The starting design is a 73-residue minibinder that rests two helices and their connecting loop against an HTH marR-type domain-containing protein.

Target: MGKVSTFSPAQQAEHTSSKVVVALERLSEAFRVLLWQEATQYGLSPIQIQVLTFLLHYPEEKRTVTSLASHFNMTKATISDAVKSLEQKQYLVRKPSTKDTRSHFLQLLKEGRTVAKKVEHFALPLLETVEMAPAKEQAALLEQLMQLIYQLNQQAVITTQHMCFNCQHYTVKKGHYCTLFKLPMKQADLRVDCPVFELREEEE

Starting binder: QSEKEIEKEIKDLLKGAKKVLKHLMNEDVEIDKWLVKIAKILLFKLEPLEKYMTESEKDLFYYFEDVYNKVQQ

At the center of the interface, the binder's Val20, Trp34, Leu35, Ile38 and Leu42 gather around the target's Phe181, which sits in a loop. On the binder's first helix, Glu9 and Asp12 form salt bridges with target Lys182, while the connecting loop runs past target His57, Pro59 and Arg63. Every structure and outcome here is a computed prediction, and none has been tested in the lab. Each design makes its edits to the current lead, the best-ranked binder so far.

The first design changes aspartate 28 to leucine and glutamate 30 to tyrosine, both in the loop, and ranks worse than the start. Asp28 has a salt bridge to target Arg63 and a hydrogen bond to the backbone of target Glu60, and leucine's side chain can make neither. Tyr30 leans on target His57 where glutamate made a hydrogen bond. Losing these polar links probably outweighs the new packing.

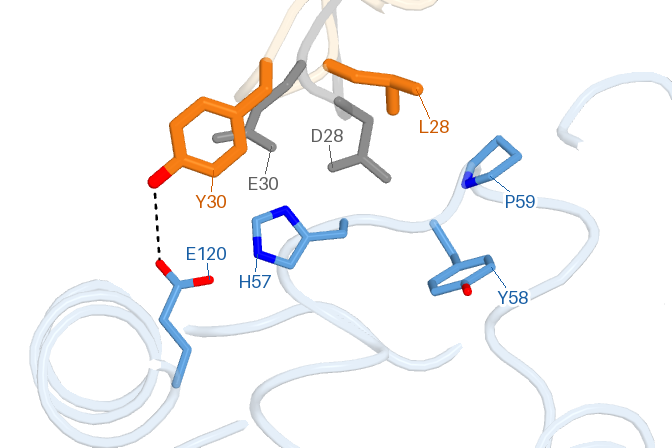
Aspartate 28 to leucine and glutamate 30 to tyrosine near target His57, Tyr58 and Pro59, with old side chains (gray) overlaid on the new pose, new ones in orange and the target in blue. Each close-up shows one of several predicted models, with close polar atoms joined by dashes; only those that persist from model to model count as bonds in the text.

Changing histidine 23 to tyrosine and valine 29 to glycine gives a far worse design. Tyr23, on the first helix, gains contacts with target Glu61, Pro195 and Val196, but Gly29 lets go of target Pro59, and neighboring Asp28 loses its original partners. Glycine may leave the loop too flexible to hold its place.

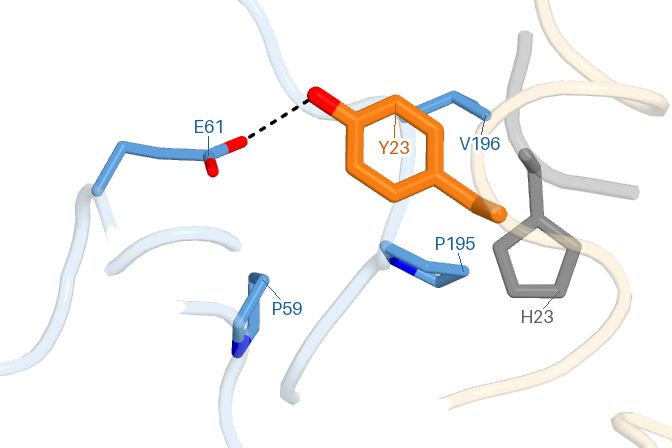
Histidine 23 to tyrosine, with target Glu61, Pro195 and Val196.

With valine 29 to isoleucine and tryptophan 34 to phenylalanine, the design ranks worse. Ile29 reaches target Tyr58 as well as Pro59. On the second helix, the smaller Phe34 keeps target Met185 and picks up Asp189 but gives up Phe181 and Arg191. That retreat from the center is a plausible cause, though the two edits are not separated.

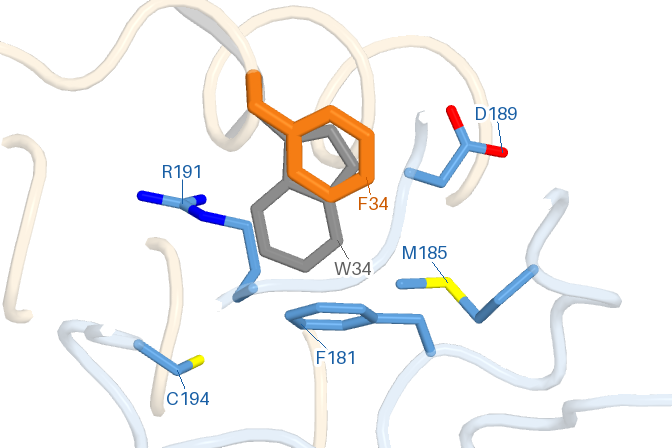
Tryptophan 34 to phenylalanine, with target Phe181, Met185, Asp189 and Arg191.

Next come tryptophan 34 to arginine and lysine 45 to arginine, which together rank far worse. The binder can no longer be placed reliably, so there are no new contacts to read. A positive charge seems a poor substitute for a broad ring lying against target Phe181, Met185 and the positively charged Arg191.

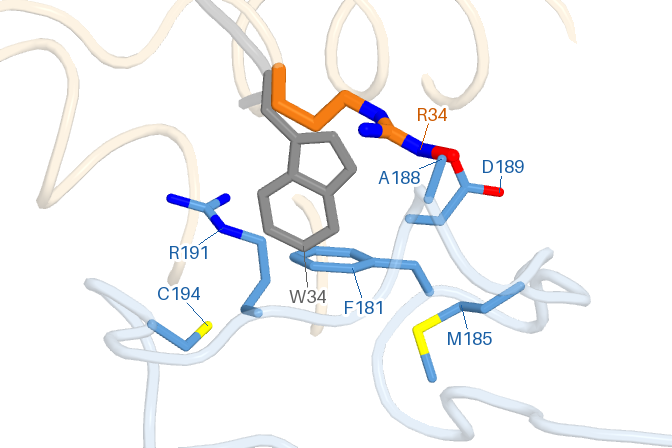
Tryptophan 34 to arginine, with target Phe181, Met185 and Arg191.

A design pairing glycine 16 to alanine with aspartate 28 to glutamate ranks worse. Ala16 adds a methyl group against target Leu180 and Phe181. The longer Glu28 keeps the salt bridge to target Arg63 but misses the backbone of Glu60, and the binder's Glu9 and Asp32 lose some packing. Even small additions may nudge the fit out of line.

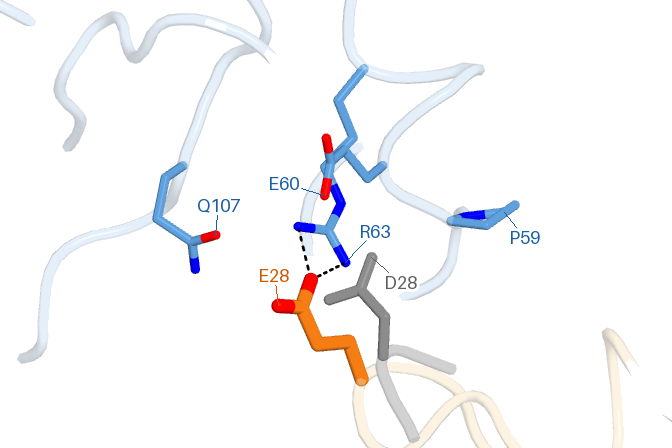
Aspartate 28 to glutamate, with target Pro59, Glu60 and Arg63.

Changing lysine 19 to alanine and valine 29 to isoleucine ranks better, and this design becomes the current lead. Ala19 still touches target Val196 but gives up Leu180 and the salt bridge to Glu198. Ile29 again spans target Tyr58 and Pro59, whose rings suit a slightly larger hydrophobic side chain. This strengthens the suspicion that Phe34 caused the earlier drop.

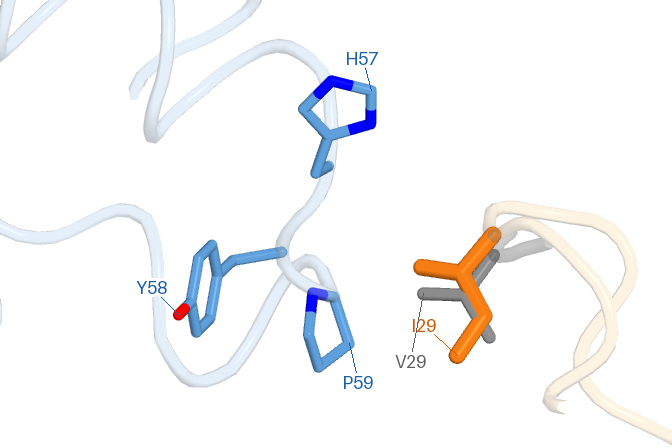
Valine 29 to isoleucine, with target His57, Tyr58 and Pro59.

Returning alanine 19 to lysine while changing lysine 45 to arginine leaves the ranking about level, so neither edit is kept. Lys19 recovers target Leu180 and Glu198. Arg45 hydrogen bonds to the backbone of target Phe181 and Lys182, where lysine reached only the latter. Unless the edits offset each other, the salt bridge at position 19 seems to matter little.

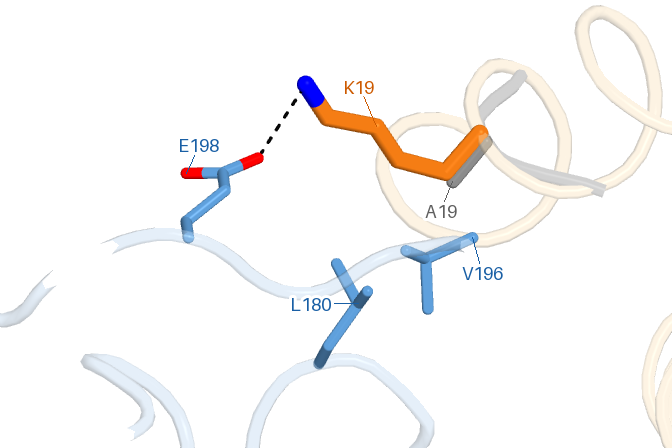
Alanine 19 to lysine, with target Leu180, Val196 and Glu198.

On the first helix, alanine 19 to valine and valine 20 to glutamine produce a far worse design. Val19 touches target Leu180 and Val196, while the binder's Lys15 loses Leu180. Gln20 still meets target Phe181, but it brings a polar amide into a hydrophobic cluster, where shedding its water may be costly.

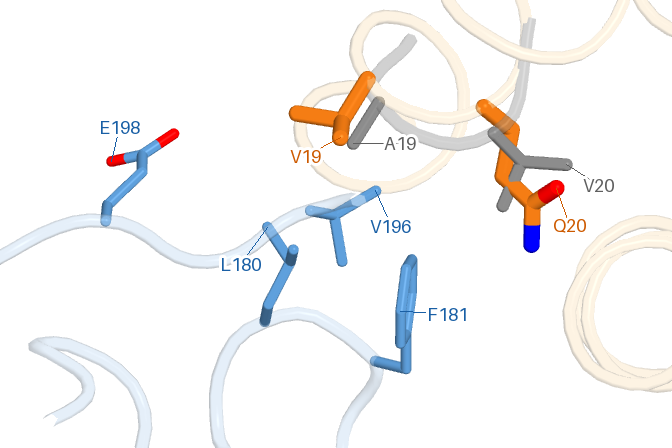
Alanine 19 to valine and valine 20 to glutamine, with target Leu180, Phe181 and Val196.

The design with glycine 16 to phenylalanine and tryptophan 34 to tyrosine ranks far worse, and its position on the target is uncertain. In the current lead, Gly16 just grazes target Leu180 and Phe181, so a whole ring may not fit there. Tyrosine may also cover less of the target than tryptophan does.

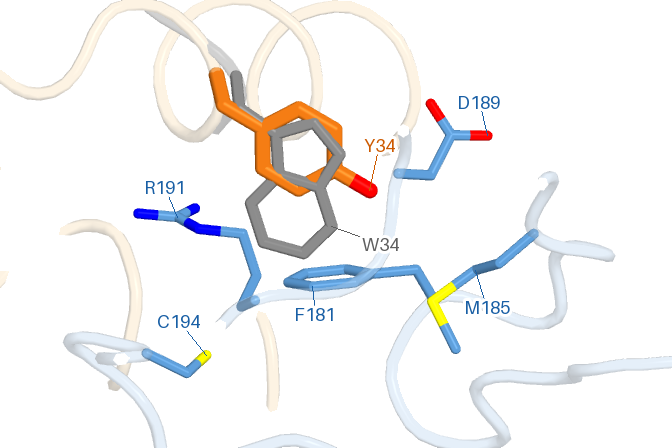
Tryptophan 34 to tyrosine, with target Phe181, Met185 and Arg191.

Combining aspartate 32 to glutamate with isoleucine 38 to threonine makes the ranking much worse. Glu32 preserves the salt bridge to target Arg191, and Thr38 still touches target Phe181. Nearby, however, binder Leu35 slips off Phe181 and binder Trp34 off target Met185. The smaller, more polar threonine may support this cluster poorly.

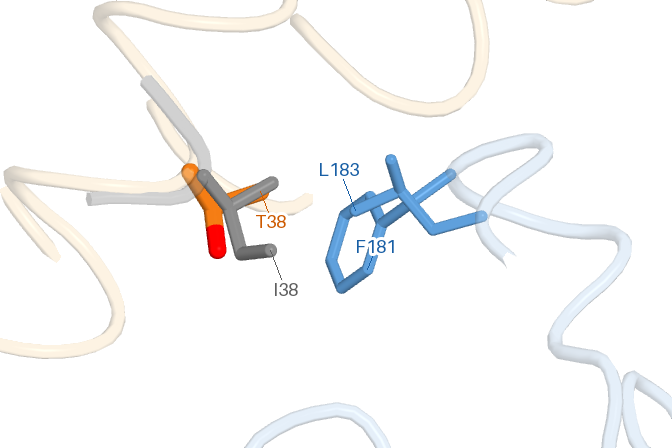
Isoleucine 38 to threonine, with target Phe181 and Leu183.

Valine 20 to glutamine, now paired with lysine 45 to valine, ranks far worse and yields no dependable arrangement of the complex. Valine's side chain cannot replace the hydrogen bond from Lys45 to the backbone of target Lys182. Gln20 has now appeared in two large drops, suggesting that this position needs to stay nonpolar.

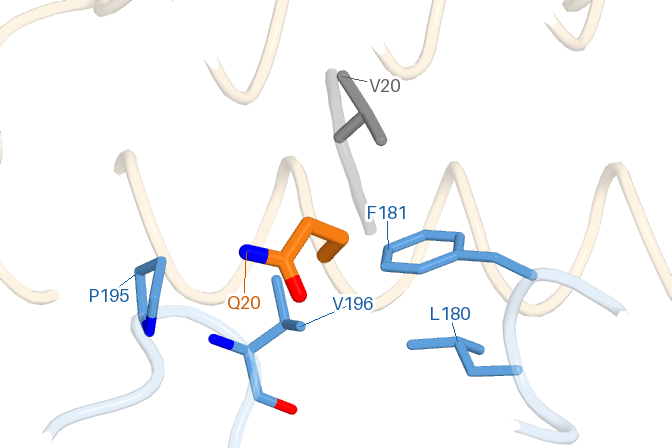
Valine 20 to glutamine, overlaid on the earlier pose with target Leu180, Phe181, Pro195 and Val196.

In the loop, isoleucine 29 to asparagine and aspartate 32 to tryptophan rank far worse. Asn29 keeps target Pro59 but loses Tyr58, and Trp32 trades the salt bridge with target Arg191 for contact with Pro195. Each edit appears to undo a chemical match, one hydrophobic and the other between opposite charges.

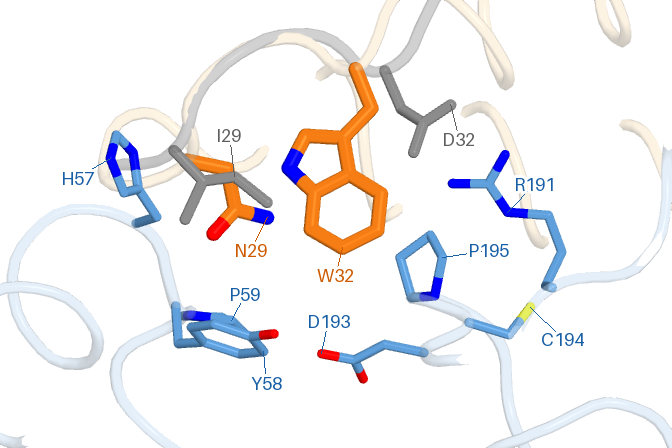
Isoleucine 29 to asparagine and aspartate 32 to tryptophan, with target Tyr58, Pro59, Arg191 and Pro195.

Editing aspartate 12 to asparagine and isoleucine 29 to alanine gives a worse ranking. Neutral Asn12 touches target Lys182 without forming a salt bridge, and binder Glu9 loses its own bridge to that lysine. The short Ala29 only brushes target Pro59 and misses Tyr58. Either edit could account for the result.

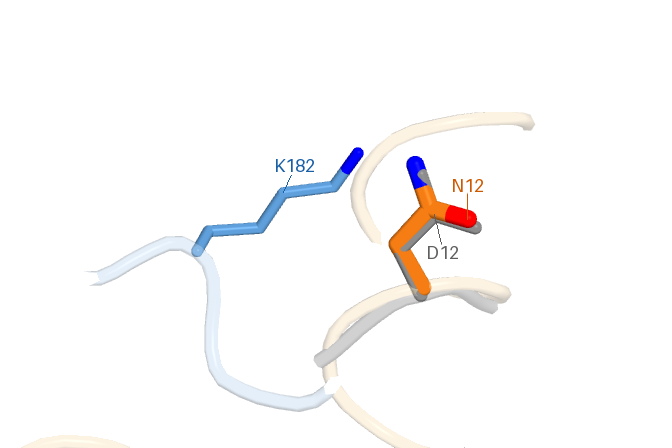
Aspartate 12 to asparagine, with target Lys182.

With glutamate 9 to alanine and leucine 42 to valine, the design ranks far worse, and the prediction does not settle on a placement. Alanine removes a charge that paired with target Lys182, and valine shortens a side chain that rested on target Phe181. Both helices may lose some of their hold at once.

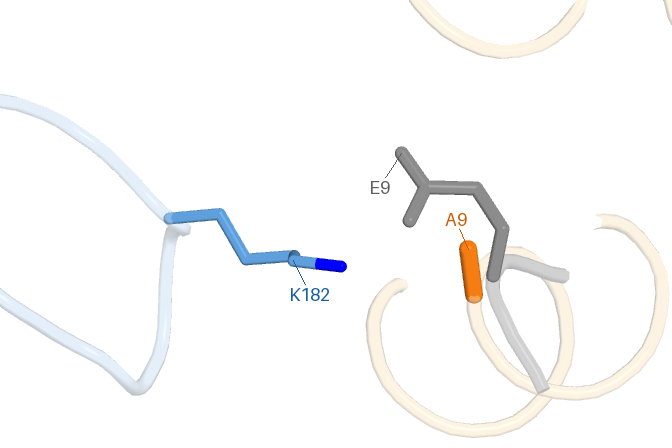
Glutamate 9 to alanine, overlaid on the earlier pose with target Lys182.

Leucine 13 to aspartate together with lysine 45 to arginine ranks better, and both edits join the current lead. Leu13 had no lasting contact, whereas Asp13 sits just within reach of target Lys182, where its negative charge may help. Arg45 again bonds to the backbone of target Phe181 and Lys182, though its earlier level result cautions against crediting it alone. The gain comes even as binder Glu9 loses its salt bridge and binder Glu30 its hydrogen bond.

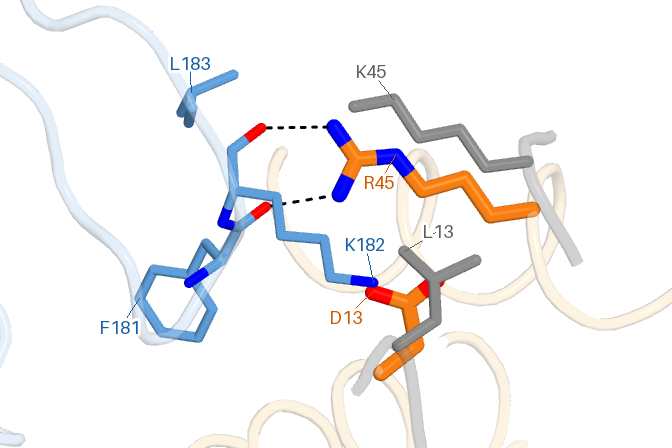
Leucine 13 to aspartate and lysine 45 to arginine, with target Phe181, Lys182 and Leu183.

On the second helix, leucine 42 to isoleucine and arginine 45 to tyrosine rank far worse. Ile42 stays against target Phe181, and the salt bridge to target Lys182 passes from binder Asp12 to Asp13. Tyr45 makes no consistent contact, so the lost backbone hydrogen bonds are the likeliest explanation.

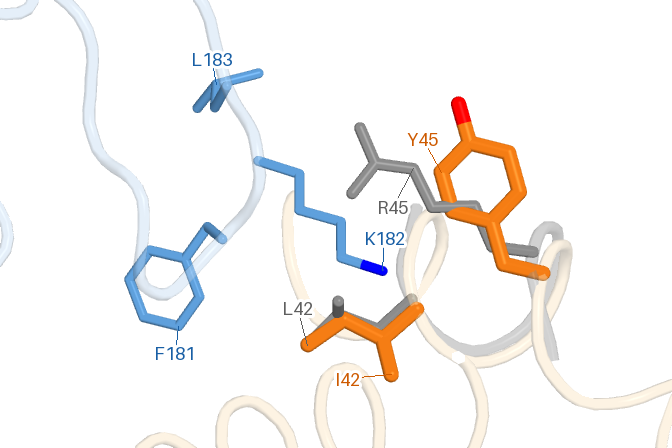
Leucine 42 to isoleucine and arginine 45 to tyrosine, with target Phe181, Lys182 and Leu183.

Changing aspartate 32 to tryptophan and isoleucine 38 to phenylalanine ranks far worse, with no trustworthy pose to inspect. Tryptophan again removes the charge that paired with target Arg191, and a rigid phenyl ring may crowd the space that Ile38 fills against target Phe181 and Leu183.

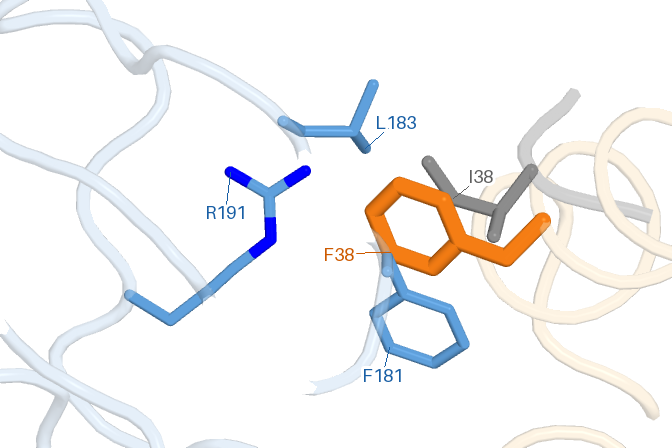
Isoleucine 38 to phenylalanine, with target Phe181, Leu183 and Arg191.

The best design overall carries leucine 13 to aspartate, lysine 19 to alanine, valine 29 to isoleucine and lysine 45 to arginine. It ranks better than the start, and its interface is predicted with confidence.

Final binder: QSEKEIEKEIKDDLKGAKAVLKHLMNEDIEIDKWLVKIAKILLFRLEPLEKYMTESEKDLFYYFEDVYNKVQQ

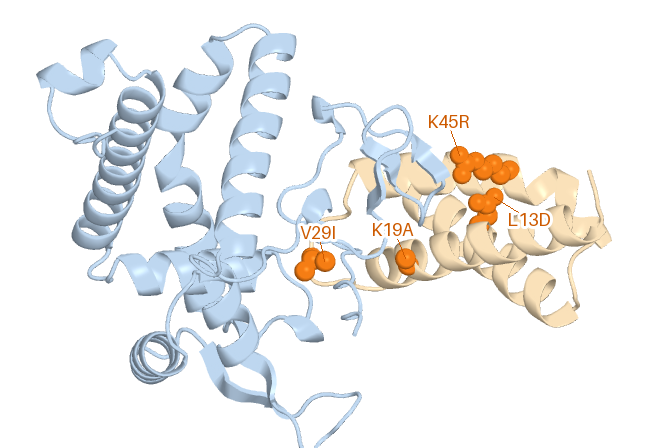
The final complex, with the target in pale blue, the binder in pale orange and side chains that differ from the start as orange spheres.

Because the edits come in pairs, lessons about single positions remain inferences. The predictions favor a closely fitted hydrophobic cluster around target Phe181, built from binder Val20, Trp34, Leu35, Ile38 and Leu42, with Ile29 covering target Tyr58 and Pro59. Around the edge, they favor aspartates at binder positions 12, 28 and 32, facing target Lys182, Arg63 and Arg191 respectively, and a long hydrogen bond donor such as arginine at 45 to reach the target's backbone. Binder position 19 appears to accept either alanine or lysine. The predictions discourage polar or smaller residues in the cluster, bulky rings at 16, 32, 38 or 45, a short or polar side chain at 29, and the loss of those aspartates' charges.